The target is a reductase C-terminal domain-containing protein from Verrucomicrobiota.

Target sequence: MPYFWTEMFDLRLEFVGDFSLRPTRVALQGTYARKKFVARYYQGDRLRALLLSQAAPREVEAAKAELRTALGK

Starting nanobody binder, numbered sequentially along the chain: QVQLVESGGGSVQAGGSLRLSCAASGTDLESNLVGWFRQAPGKEREGVAALNERFFLTYYADSVKGRFTVSLDNAKNTVYLQMNSLKPEDTALYYCAAAPIGGRSSSRLSGSFYWGQGTQVTVSA

The predicted pose of the binder on its target:
Amino acid sequence: MPYFWTEMFDLRLEFVGDFSLRPTRVALQGTYARKKFVARYYQGDRLRALLLSQAAPREVEAAKAELRTALGK
Amino acid sequence: QVQLVESGGGSVQAGGSLRLSCAASGTDLESNLVGWFRQAPGKEREGVAALNERFFLTYYADSVKGRFTVSLDNAKNTVYLQMNSLKPEDTALYYCAAAPIGGRSSSRLSGSFYWGQGTQVTVSA
């Protein structure tokens, strides 16, 4: 499972999945203005990557599990 | 081999506008998390705005929301910072920075930004 993270300003950003391809659709939970958010990136209807900001460790593990399920493990 | 060159800084009165540019070579900014940072004398460097167009990521520091806009011109491989309604507290040396996104499966990106030399912005009352 591809995973990396960075700190930008006062945000901890965590990247899960394939960030090498341009998504066709994004679904944002939360807002960038509130600093805590989850962005889901799709190719068609298939979830390919998630970006989490200010996430708890369990939220990151849940995102990894969500992506594994979408990709067929 | 990655180079980032900022331009467009200068002096302006409060309420004025400036547009900063950051031209890149050696990497495509579209595939990077690109940001603007600033450092005022005696203060720590702070983030101002960040963008990755491919992943619909845009972020602004609270102090600049509604006044500054970050944008990318892929054809020119150049990121811009449009600064409106400038205030004396915006006075700083402004830096462009870029960190690649993708192509890494399990690496940390902390401290991996490429940095420009900076361009001075001075806002007088």
């Amino acid at each position: 499972m591809p995973y990396f993270w960075t700190e930008m300003f006062d945000l901890r950003l965590e990247f899960v999945g394939d960030f090498s391809l341009r998504p066709t659709r994004v679904a944002l939970q939360g807002t960038y203005a509130r600093k805590k958010f989850v962005a889901r990136y799709y190719q068609g209807d298939r979830l390919r990557a998630l970006l989490l900001s200010q996430a708890a460790p369990r939220e990151v593990e849940a995102a990894k599990a969500e992506l594994r399920t979408a990709l067929g493990k | 081999q990655v180079q980032l060159v900022e331009s467009g800084g200068g002096s302006v009165q409060a309420g004025g506008s400036l547009r900063l540019s950051c031209a890149a070579s050696g990497t495509d900014l579209e595939s990077n998390l690109v940001g603007w940072f600033r450092q005022a004398p005696g203060k720590e460097r702070e983030g101002v705005a960040a963008l990755n167009e491919r992943f619909f990521l845009t972020y602004y520091a609270d102090s600049v929301k509604g006044r500054f806009t970050v944008s990318l011109d892929n054809a020119k491989n150049t990121v811009y910072l449009q600064m409106n309604s400038l205030k004396p507290e915006d006075t700083a040396l402004y830096y462009c920075a870029a960190a690649p996104i993708g192509g890494r499966s399990s690496s940390r990106l902390s401290g991996s930004f490429y940095w420009g030399q900076g361009t001075q912005v001075t806002v007088s009352a």

All structures and binding effects here are predicted by computation, not measured in a laboratory.

Q: In CDR2, the binder's Phe56 rests on target Pro23 and Val26, with a backbone hydrogen bond to Tyr32, and its Leu57 lies against target Tyr32 and Leu51. In CDR3, its Leu109 contacts target Phe4. Is predicted binding better after Phe56Trp + Leu57Val + Leu109Asn, or not?

A: Not. It's far worse, and the starting sequence remains the working design. No reliable pose emerges. Three hydrophobic contacts change in size or polarity at once, so none can be singled out.

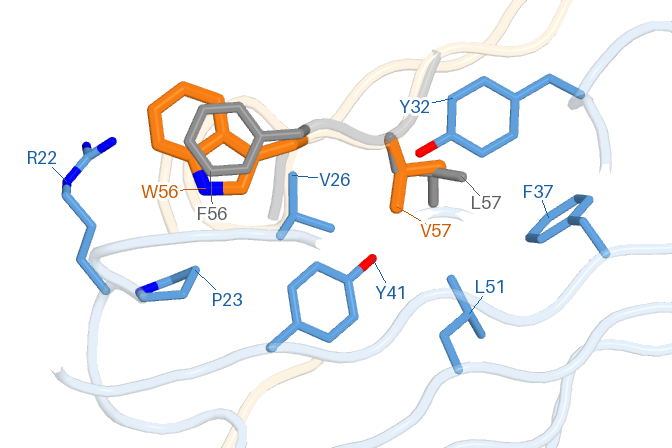
Phe56Trp and Leu57Val laid onto the earlier pose near target Pro23, Val26, Tyr32 and Leu51, with old side chains gray, new ones orange and target residues blue. These views use one predicted model apiece and draw its polar contacts as dashes; the discussion ignores those that don't recur across predictions.

Q: The binder's Gly102 grazes target Phe4, Phe19 and Ser20. Assume Gly102Ala were introduced. Is binding predicted to drop?

A: No, it's predicted to stay about level, and the mutation is not kept. The new methyl group settles against target Ser20, apparently too small a contact to matter.

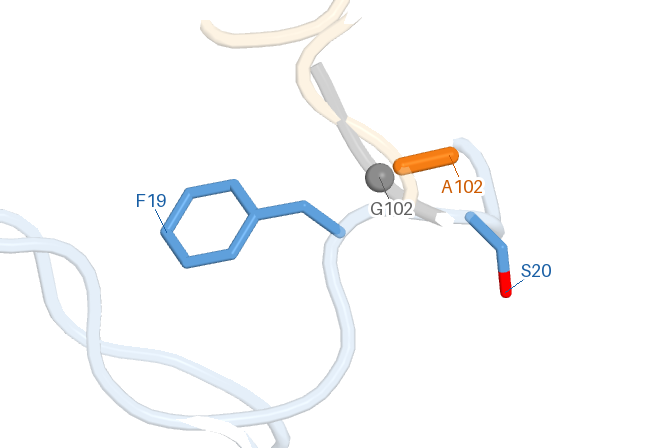
Gly102Ala with target Phe19 and Ser20.

Q: The binder's Thr58, Ser106 and Phe113 only brush target Tyr32, Tyr3 and Thr6, respectively. Will the target be bound less tightly after Thr58Tyr + Ser106Gly + Phe113Tyr?

A: No, about equally tightly in the prediction, so the working design stands. Tyr113 hydrogen-bonds to the backbone of target Glu7, and binder Lys65 reaches target Ala33, while positions 58 and 106 stay peripheral. The new bond may merely replace one to water.

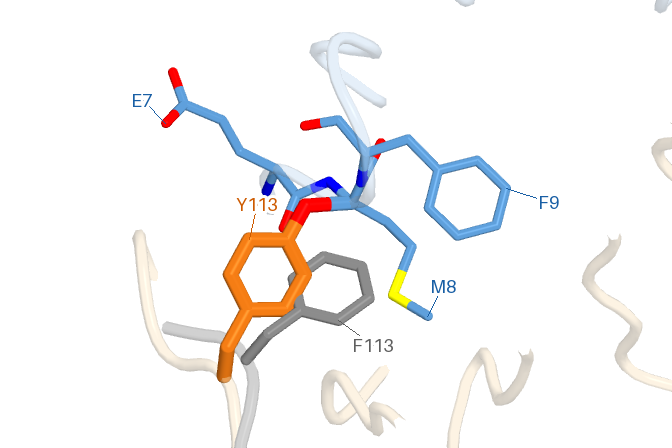
Phe113Tyr, with the old binder laid onto the new pose, beside target Glu7, Met8 and Phe9.

Q: The binder's Arg54 lies against target Arg22 despite their like charges, and its Ile101 sits on target Phe4 and Phe15. Is modelled binding better after Arg54Asn + Ile101Asn, or not?

A: Not. It's worse, and both are discarded. The complex cannot be modelled with confidence. Any relief of charge repulsion may be outweighed by lost packing, since asparagine is a short, polar substitute at both sites.

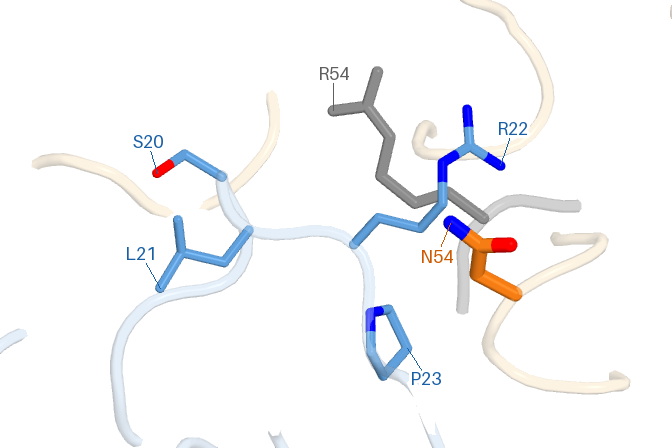
Arg54Asn with target Ser20, Leu21, Arg22 and Pro23.

Q: The binder's Glu30 forms a salt bridge with target Arg22, its Leu57 contacts target Tyr32 and Leu51, and its Ser106 skims target Tyr3. Assume Glu30Asp + Leu57Ala + Ser106Asp were introduced. Is binding predicted to drop?

A: Yes, it's predicted to drop, and the set is dropped too. There is no dependable pose to inspect. A shorter acid might miss Arg22, and alanine might leave a hydrophobic gap, but this round cannot separate the effects.

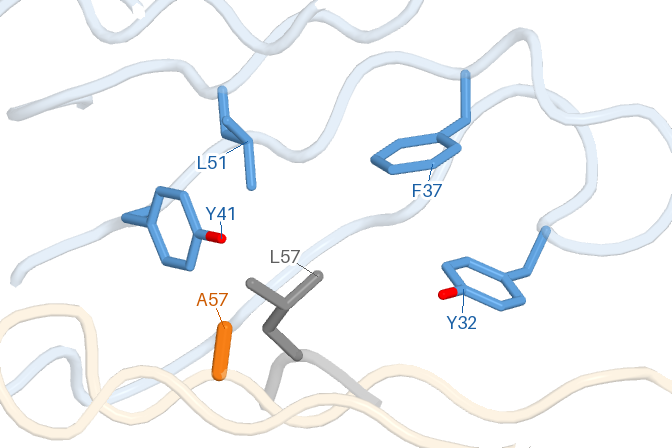
Leu57Ala with target Tyr32, Phe37, Tyr41 and Leu51.

Q: The binder's Ala99 has no lasting target contact, and its Ser107 lightly touches target Tyr3 and Phe4. Will the target be bound less tightly after Ala99Val + Ser107Gly?

A: No, more tightly by prediction, and both enter the working design. Gly107 forms a backbone-to-backbone hydrogen bond with target Tyr3, while Val99 still makes no steady contact. Binder Arg54 and Gly103 gain hydrogen bonds to target Ser20, and binder Arg104 meets target Phe4. Glycine's flexibility may let CDR3 align with the target strand, although valine could also help shape the loop.

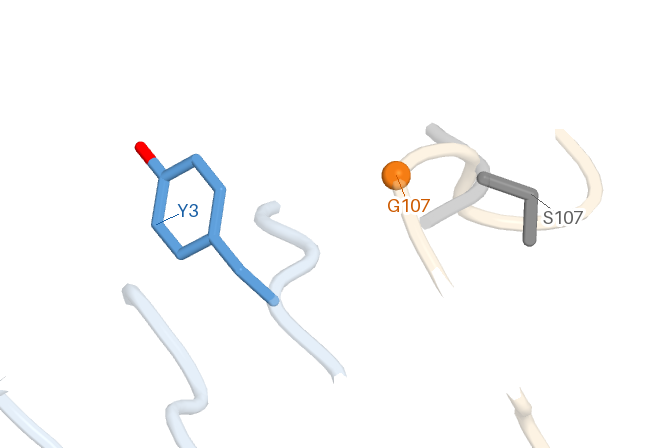
Ser107Gly with target Tyr3.

Q: The binder's Glu30 pairs with target Arg22, its Ile101 now covers target Phe4, Phe15 and Phe19, and its Phe113 rests on target Met8. Is predicted binding better after Glu30Asp + Ile101Val + Phe113Val, or not?

A: Not. It's far worse, so none is kept. Asp30 and Val113 have no steady target contact, and Val101 loses target Phe19. The recent Ser20 bonds and the binder's Arg104 contact also vanish. All three side chains are shorter, suggesting that reach matters.

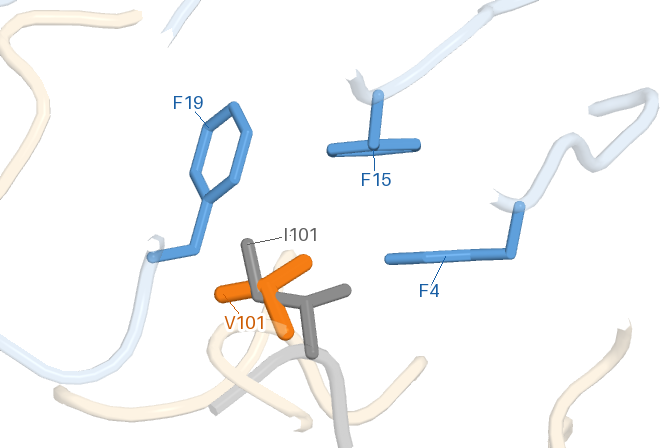
Ile101Val with target Phe4, Phe15 and Phe19.

Q: The binder's Phe113 lies on target Met8. Assume Phe113Leu alone were introduced. Is binding predicted to drop?

A: Yes, it's predicted to drop, so Phe113 stays. Leucine leaves Met8 and only grazes target Glu7, and again the Ser20 bonds and the binder's Arg104 contact go. An aromatic ring probably suits methionine and steadies CDR3, which fits tyrosine being tolerated earlier.

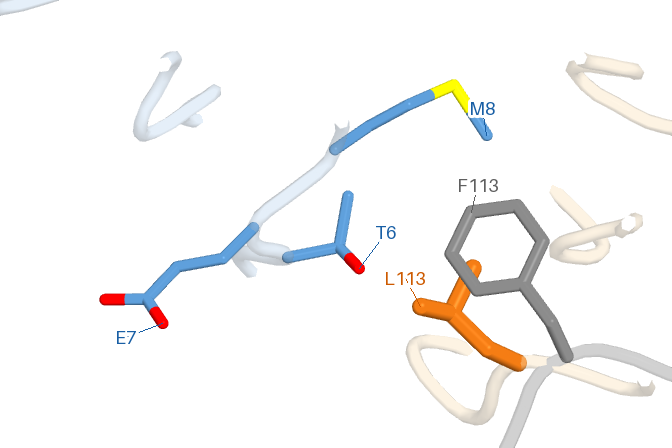
Phe113Leu with target Thr6, Glu7 and Met8.

Q: The binder's Glu53 makes only glancing contact with target Arg22. Will the target be bound less tightly after Glu53His?

A: No, it's expected to be bound more tightly, and His53 joins the working design. Histidine itself has no steady target contact. Binder Arg54 gains packing on target Pro23, while binder Leu109 loses packing on target Trp5. These contacts do not clearly explain the gain.

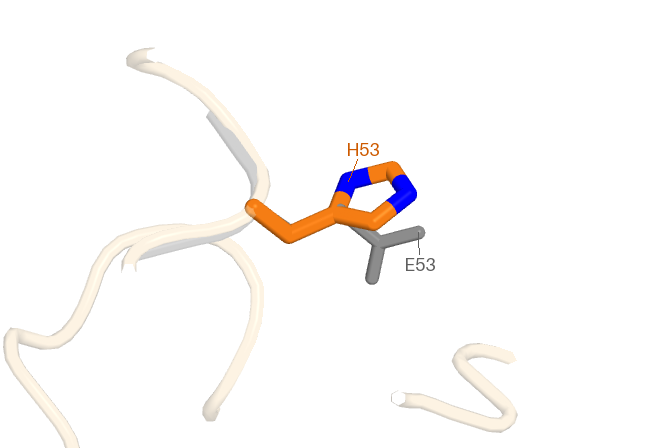
Glu53His, with no target residue near enough to be drawn.

Q: The binder's Leu57 contacts target Tyr32 and Leu51, and its Gly107 now pairs with the backbones of target Tyr3 and Trp5. Its Arg108 lies on Trp5 and forms a salt bridge with target Glu7. Is computed binding better after Leu57Phe + Gly107Ala + Arg108Ser, or not?

A: Not. It's far worse, and the working design is unchanged. Phe57 adds a contact with target Phe37, but Ala107 loses the backbone bonds and Ser108 lets go of the target. Binder Arg54, Ile101 and Gly103 also lose contacts. The damage seems to center on CDR3, though no mutation is isolated.

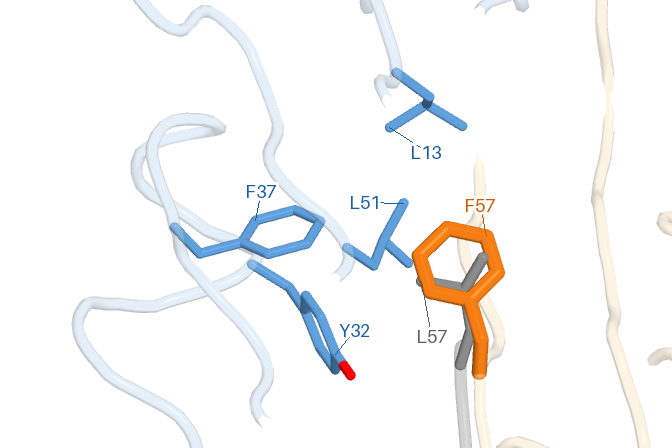
Leu57Phe with target Leu13, Tyr32, Phe37 and Leu51.

Q: The binder's Gly35 brushes target Met8, its Gly107 bonds to the backbones of target Tyr3 and Trp5, and its Arg108 engages target Trp5 and Glu7. Assume Gly35Asp + Gly107Pro + Arg108Val were introduced. Is binding predicted to drop?

A: Yes, it's predicted to drop sharply, and none is adopted. No trustworthy pose is found. Proline lacks a backbone NH and could disrupt strand pairing, while aspartate may bury a charge near Met8.

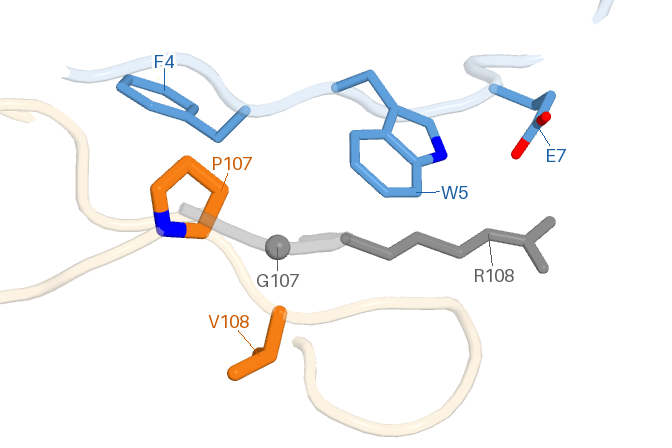
Gly107Pro and Arg108Val laid onto the earlier pose, with target Phe4, Trp5 and Glu7.

Q: The binder's Phe55 nestles among target Phe19, Pro23 and Tyr41, with a backbone hydrogen bond to Tyr41. Its Arg104 lies on target Phe4, and its Leu109 contacts target Phe4 and Thr6 and pairs with the Trp5 backbone. Will the target be bound less tightly after Phe55Met + Arg104Leu + Leu109Ala?

A: Yes, far less tightly in the model, so all three are rejected. The pose becomes uncertain. Losing a ring in CDR2 while trimming two side chains on target Phe4 plausibly weakens both loops.

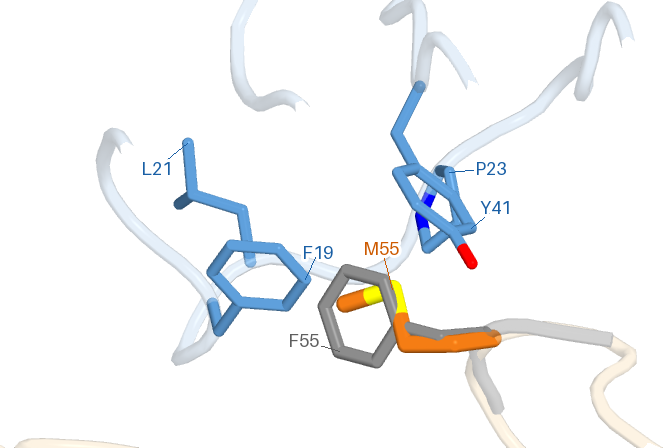
Phe55Met with target Phe19, Leu21, Pro23 and Tyr41.

Q: The binder's Gly102 skims target Phe19 and Ser20. Its Gly107 pairs with the backbones of target Tyr3 and Trp5, and its Leu109 bonds to the Trp5 backbone while covering target Phe4 and Thr6. Is predicted binding better after Gly102His + Gly107Arg + Leu109Thr, or not?

A: Not. It's far worse, and nothing carries forward. His102 and Arg107 hardly meet the target. Thr109 contacts target Phe4 and Trp5, but the backbone bonds at 107 and 109 are gone, along with contacts from binder Arg54, Gly103 and Arg104. Broken strand pairing is a likely cause.

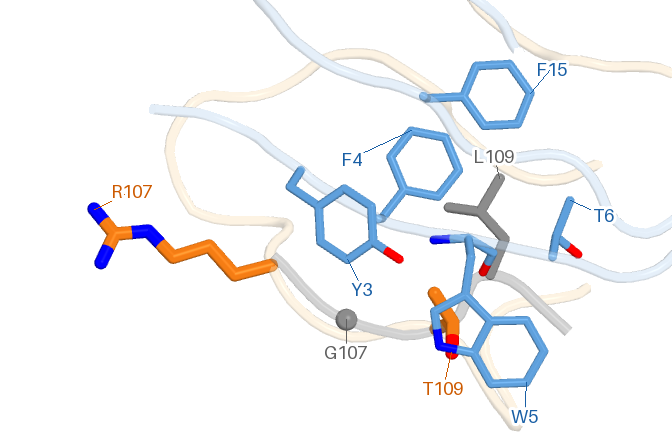
Leu109Thr and Gly107Arg with target Tyr3, Phe4, Trp5 and Thr6.

Q: The binder's Tyr59 lies on target Phe9 and Leu11 and hydrogen-bonds to Asp10, while its Gly103 bonds through its backbone to target Ser20. Assume Tyr59His + Gly103His were introduced. Is binding predicted to drop?

A: Yes, it's predicted to drop, and neither is kept. His59 preserves the tyrosine's contacts, whereas His103 leans on Ser20 without the hydrogen bond. Binder Arg54 also loses its Ser20 bond, and binder Ile101 leaves target Phe19. Crowding at 103 is the likelier explanation, but remains unproven.

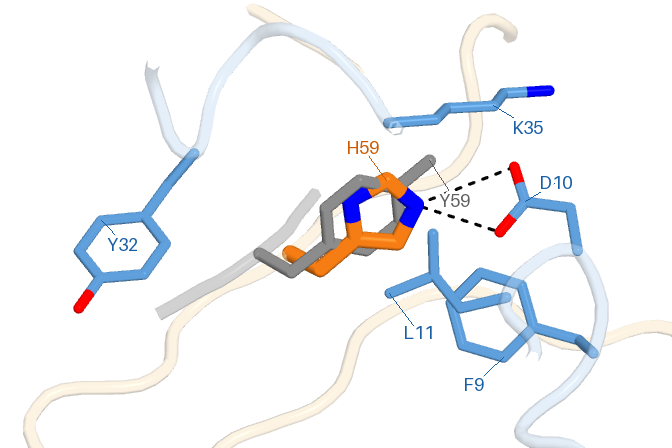
Tyr59His with target Phe9, Asp10 and Leu11.

Q: The binder's Ile101 sits against target Phe4, Phe15 and Phe19, and its Ser110 grazes target Thr6. Will the target be bound less tightly after Ile101Met + Ser110Met?

A: Yes, less tightly by prediction, so the working design holds. Met101 loses target Phe4, and Met110 stays peripheral. Binder Arg54 leaves target Pro23, and binder Gly103 loses its Ser20 bond. Isoleucine's size and branching may fit the three rings better than a flexible chain does.

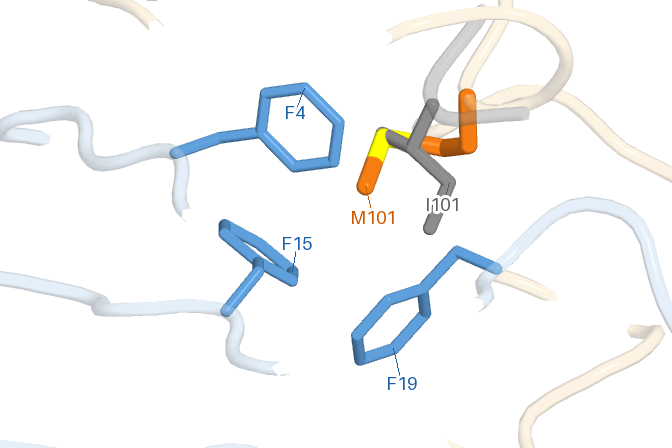
Ile101Met with target Phe4, Phe15 and Phe19.

Q: The binder's Leu57 contacts target Tyr32 and Leu51. Its Ser105 pairs with the backbone of target Tyr3, and its Gly107 with those of Tyr3 and Trp5. Is modelled binding better after Leu57Val + Ser105Val + Gly107Ala, or not?

A: Not. It's far worse, and the set is discarded. No convincing pose results. Shrinking position 57 and replacing Gly107 have each accompanied predicted losses before, so either could contribute, as could Val105.

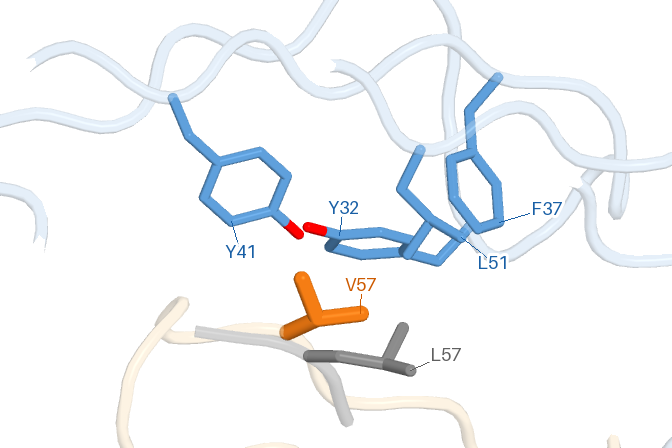
Leu57Val with target Tyr32, Phe37, Tyr41 and Leu51.

Q: The binder's Phe55 contacts target Phe19, Pro23 and Tyr41 and hydrogen-bonds to Tyr41 through its backbone. Assume Phe55Leu alone were introduced. Is binding predicted to drop?

A: Yes, it's predicted to drop steeply, so Phe55 stays. Leucine keeps Phe19 and Tyr41 but misses Pro23. Its neighbors loosen too: binder Arg54 leaves target Pro23, Phe56 loses its bond to target Tyr32, and Leu57 leaves target Leu51. The flat ring appears to seat this whole stretch of CDR2.

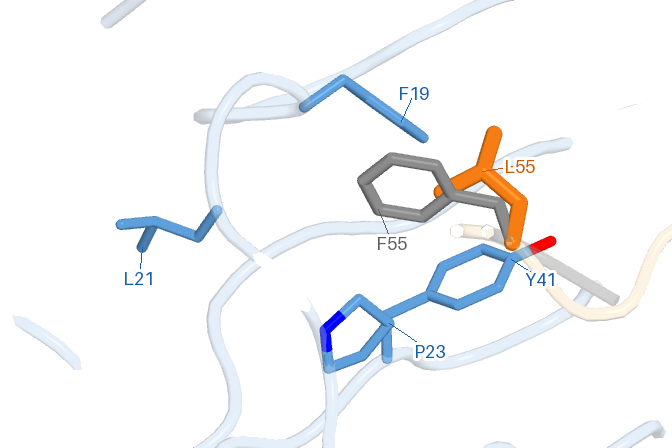
Phe55Leu with target Phe19, Leu21, Pro23 and Tyr41.

Q: The binder's Ser105 pairs with the backbone of target Tyr3, its Ser106 brushes target Tyr3 and Phe4, and its Arg108 lies on target Trp5 with a salt bridge to Glu7. Will the target be bound less tightly after Ser105Arg + Ser106Gly + Arg108Asn?

A: No, more tightly in the prediction, and all three join the working design. Arg105 keeps the backbone bond and reaches target Pro2, while Gly106 remains marginal. Asn108 stays on Trp5 without the salt bridge, and binder Ser110 gains a hydrogen bond to target Thr6. A well-seated loop seems to count for more than that charge pair.

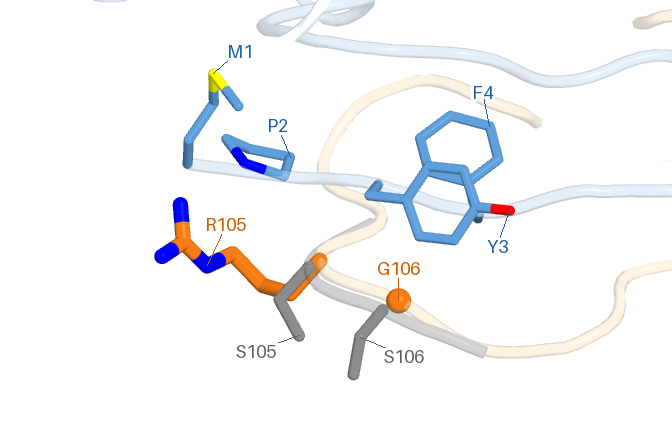
Ser105Arg and Ser106Gly with target Met1, Pro2, Tyr3 and Phe4.

Q: The binder's Asn52 has no lasting target contact, its Leu57 touches target Tyr32 and Leu51, and its Gly102 skims target Phe19 and Ser20. Is predicted binding better after Asn52Leu + Leu57Phe + Gly102Ala, or not?

A: Better, yes, and all three are kept. Phe57 spans target Leu13, Tyr32, Phe37 and Leu51. Leu52 just reaches target Phe15, and Ala102 remains peripheral. Fuller hydrophobic packing at 57 is a plausible reason, though it is not isolated. If so, the accompanying CDR3 mutations masked its benefit earlier.

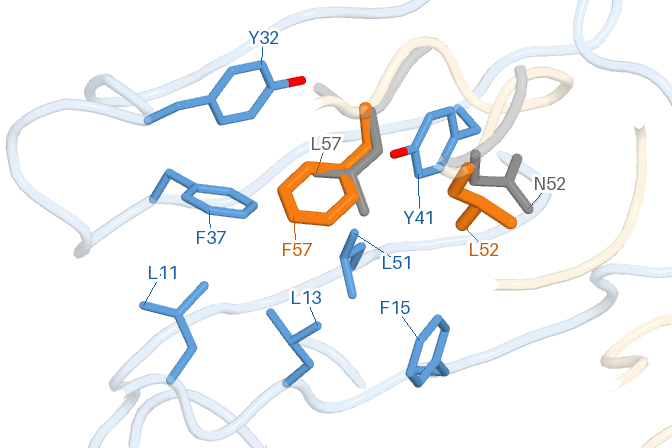
Leu57Phe and Asn52Leu with target Leu13, Phe15, Tyr32, Phe37 and Leu51.

This working design is the best overall, with a confidently modelled interface and far better predicted binding than the start. It carries Asn52Leu + Glu53His + Leu57Phe + Ala99Val + Gly102Ala + Ser105Arg + Ser106Gly + Ser107Gly + Arg108Asn.

Final sequence: QVQLVESGGGSVQAGGSLRLSCAASGTDLESNLVGWFRQAPGKEREGVAALLHRFFFTYYADSVKGRFTVSLDNAKNTVYLQMNSLKPEDTALYYCAAVPIAGRRGGNLSGSFYWGQGTQVTVSA

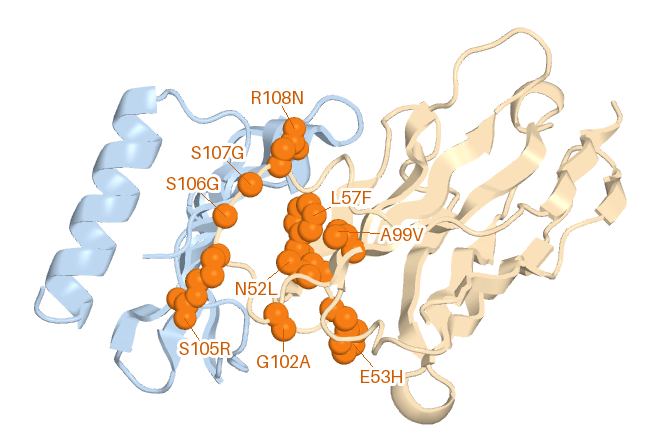
The whole final complex, with the target pale blue, the binder pale orange and side chains that differ from the start as orange spheres.

Against this target, the predictions favor an aromatic CDR2. Binder Phe55 has the clearest support, filling the space among target Phe19, Pro23 and Tyr41. Beside it, Phe56 covers target Pro23 and Val26, Phe57 fills the hydrophobic patch around target Tyr32 and Leu51, and Tyr59 meets target Phe9 to Leu11.

They also favor a CDR3 that pairs its backbone with target Tyr3 and Trp5 through binder positions 105, 107 and 109, with glycine at 107. Binder Ile101 and Leu109 supply hydrophobic bulk against target Phe4 and Phe15, and an aromatic ring at 113 covers target Met8. At the edge, binder Glu30 reaches target Arg22, and Arg54 and Gly103 hydrogen-bond to target Ser20.

The predictions argue against leucine in place of binder Phe55 or Phe113. With less certainty, since these mutations came in groups, they disfavor shortening Glu30, smaller or polar residues at 57, 101 and 109, and added side chains at 103 and 107.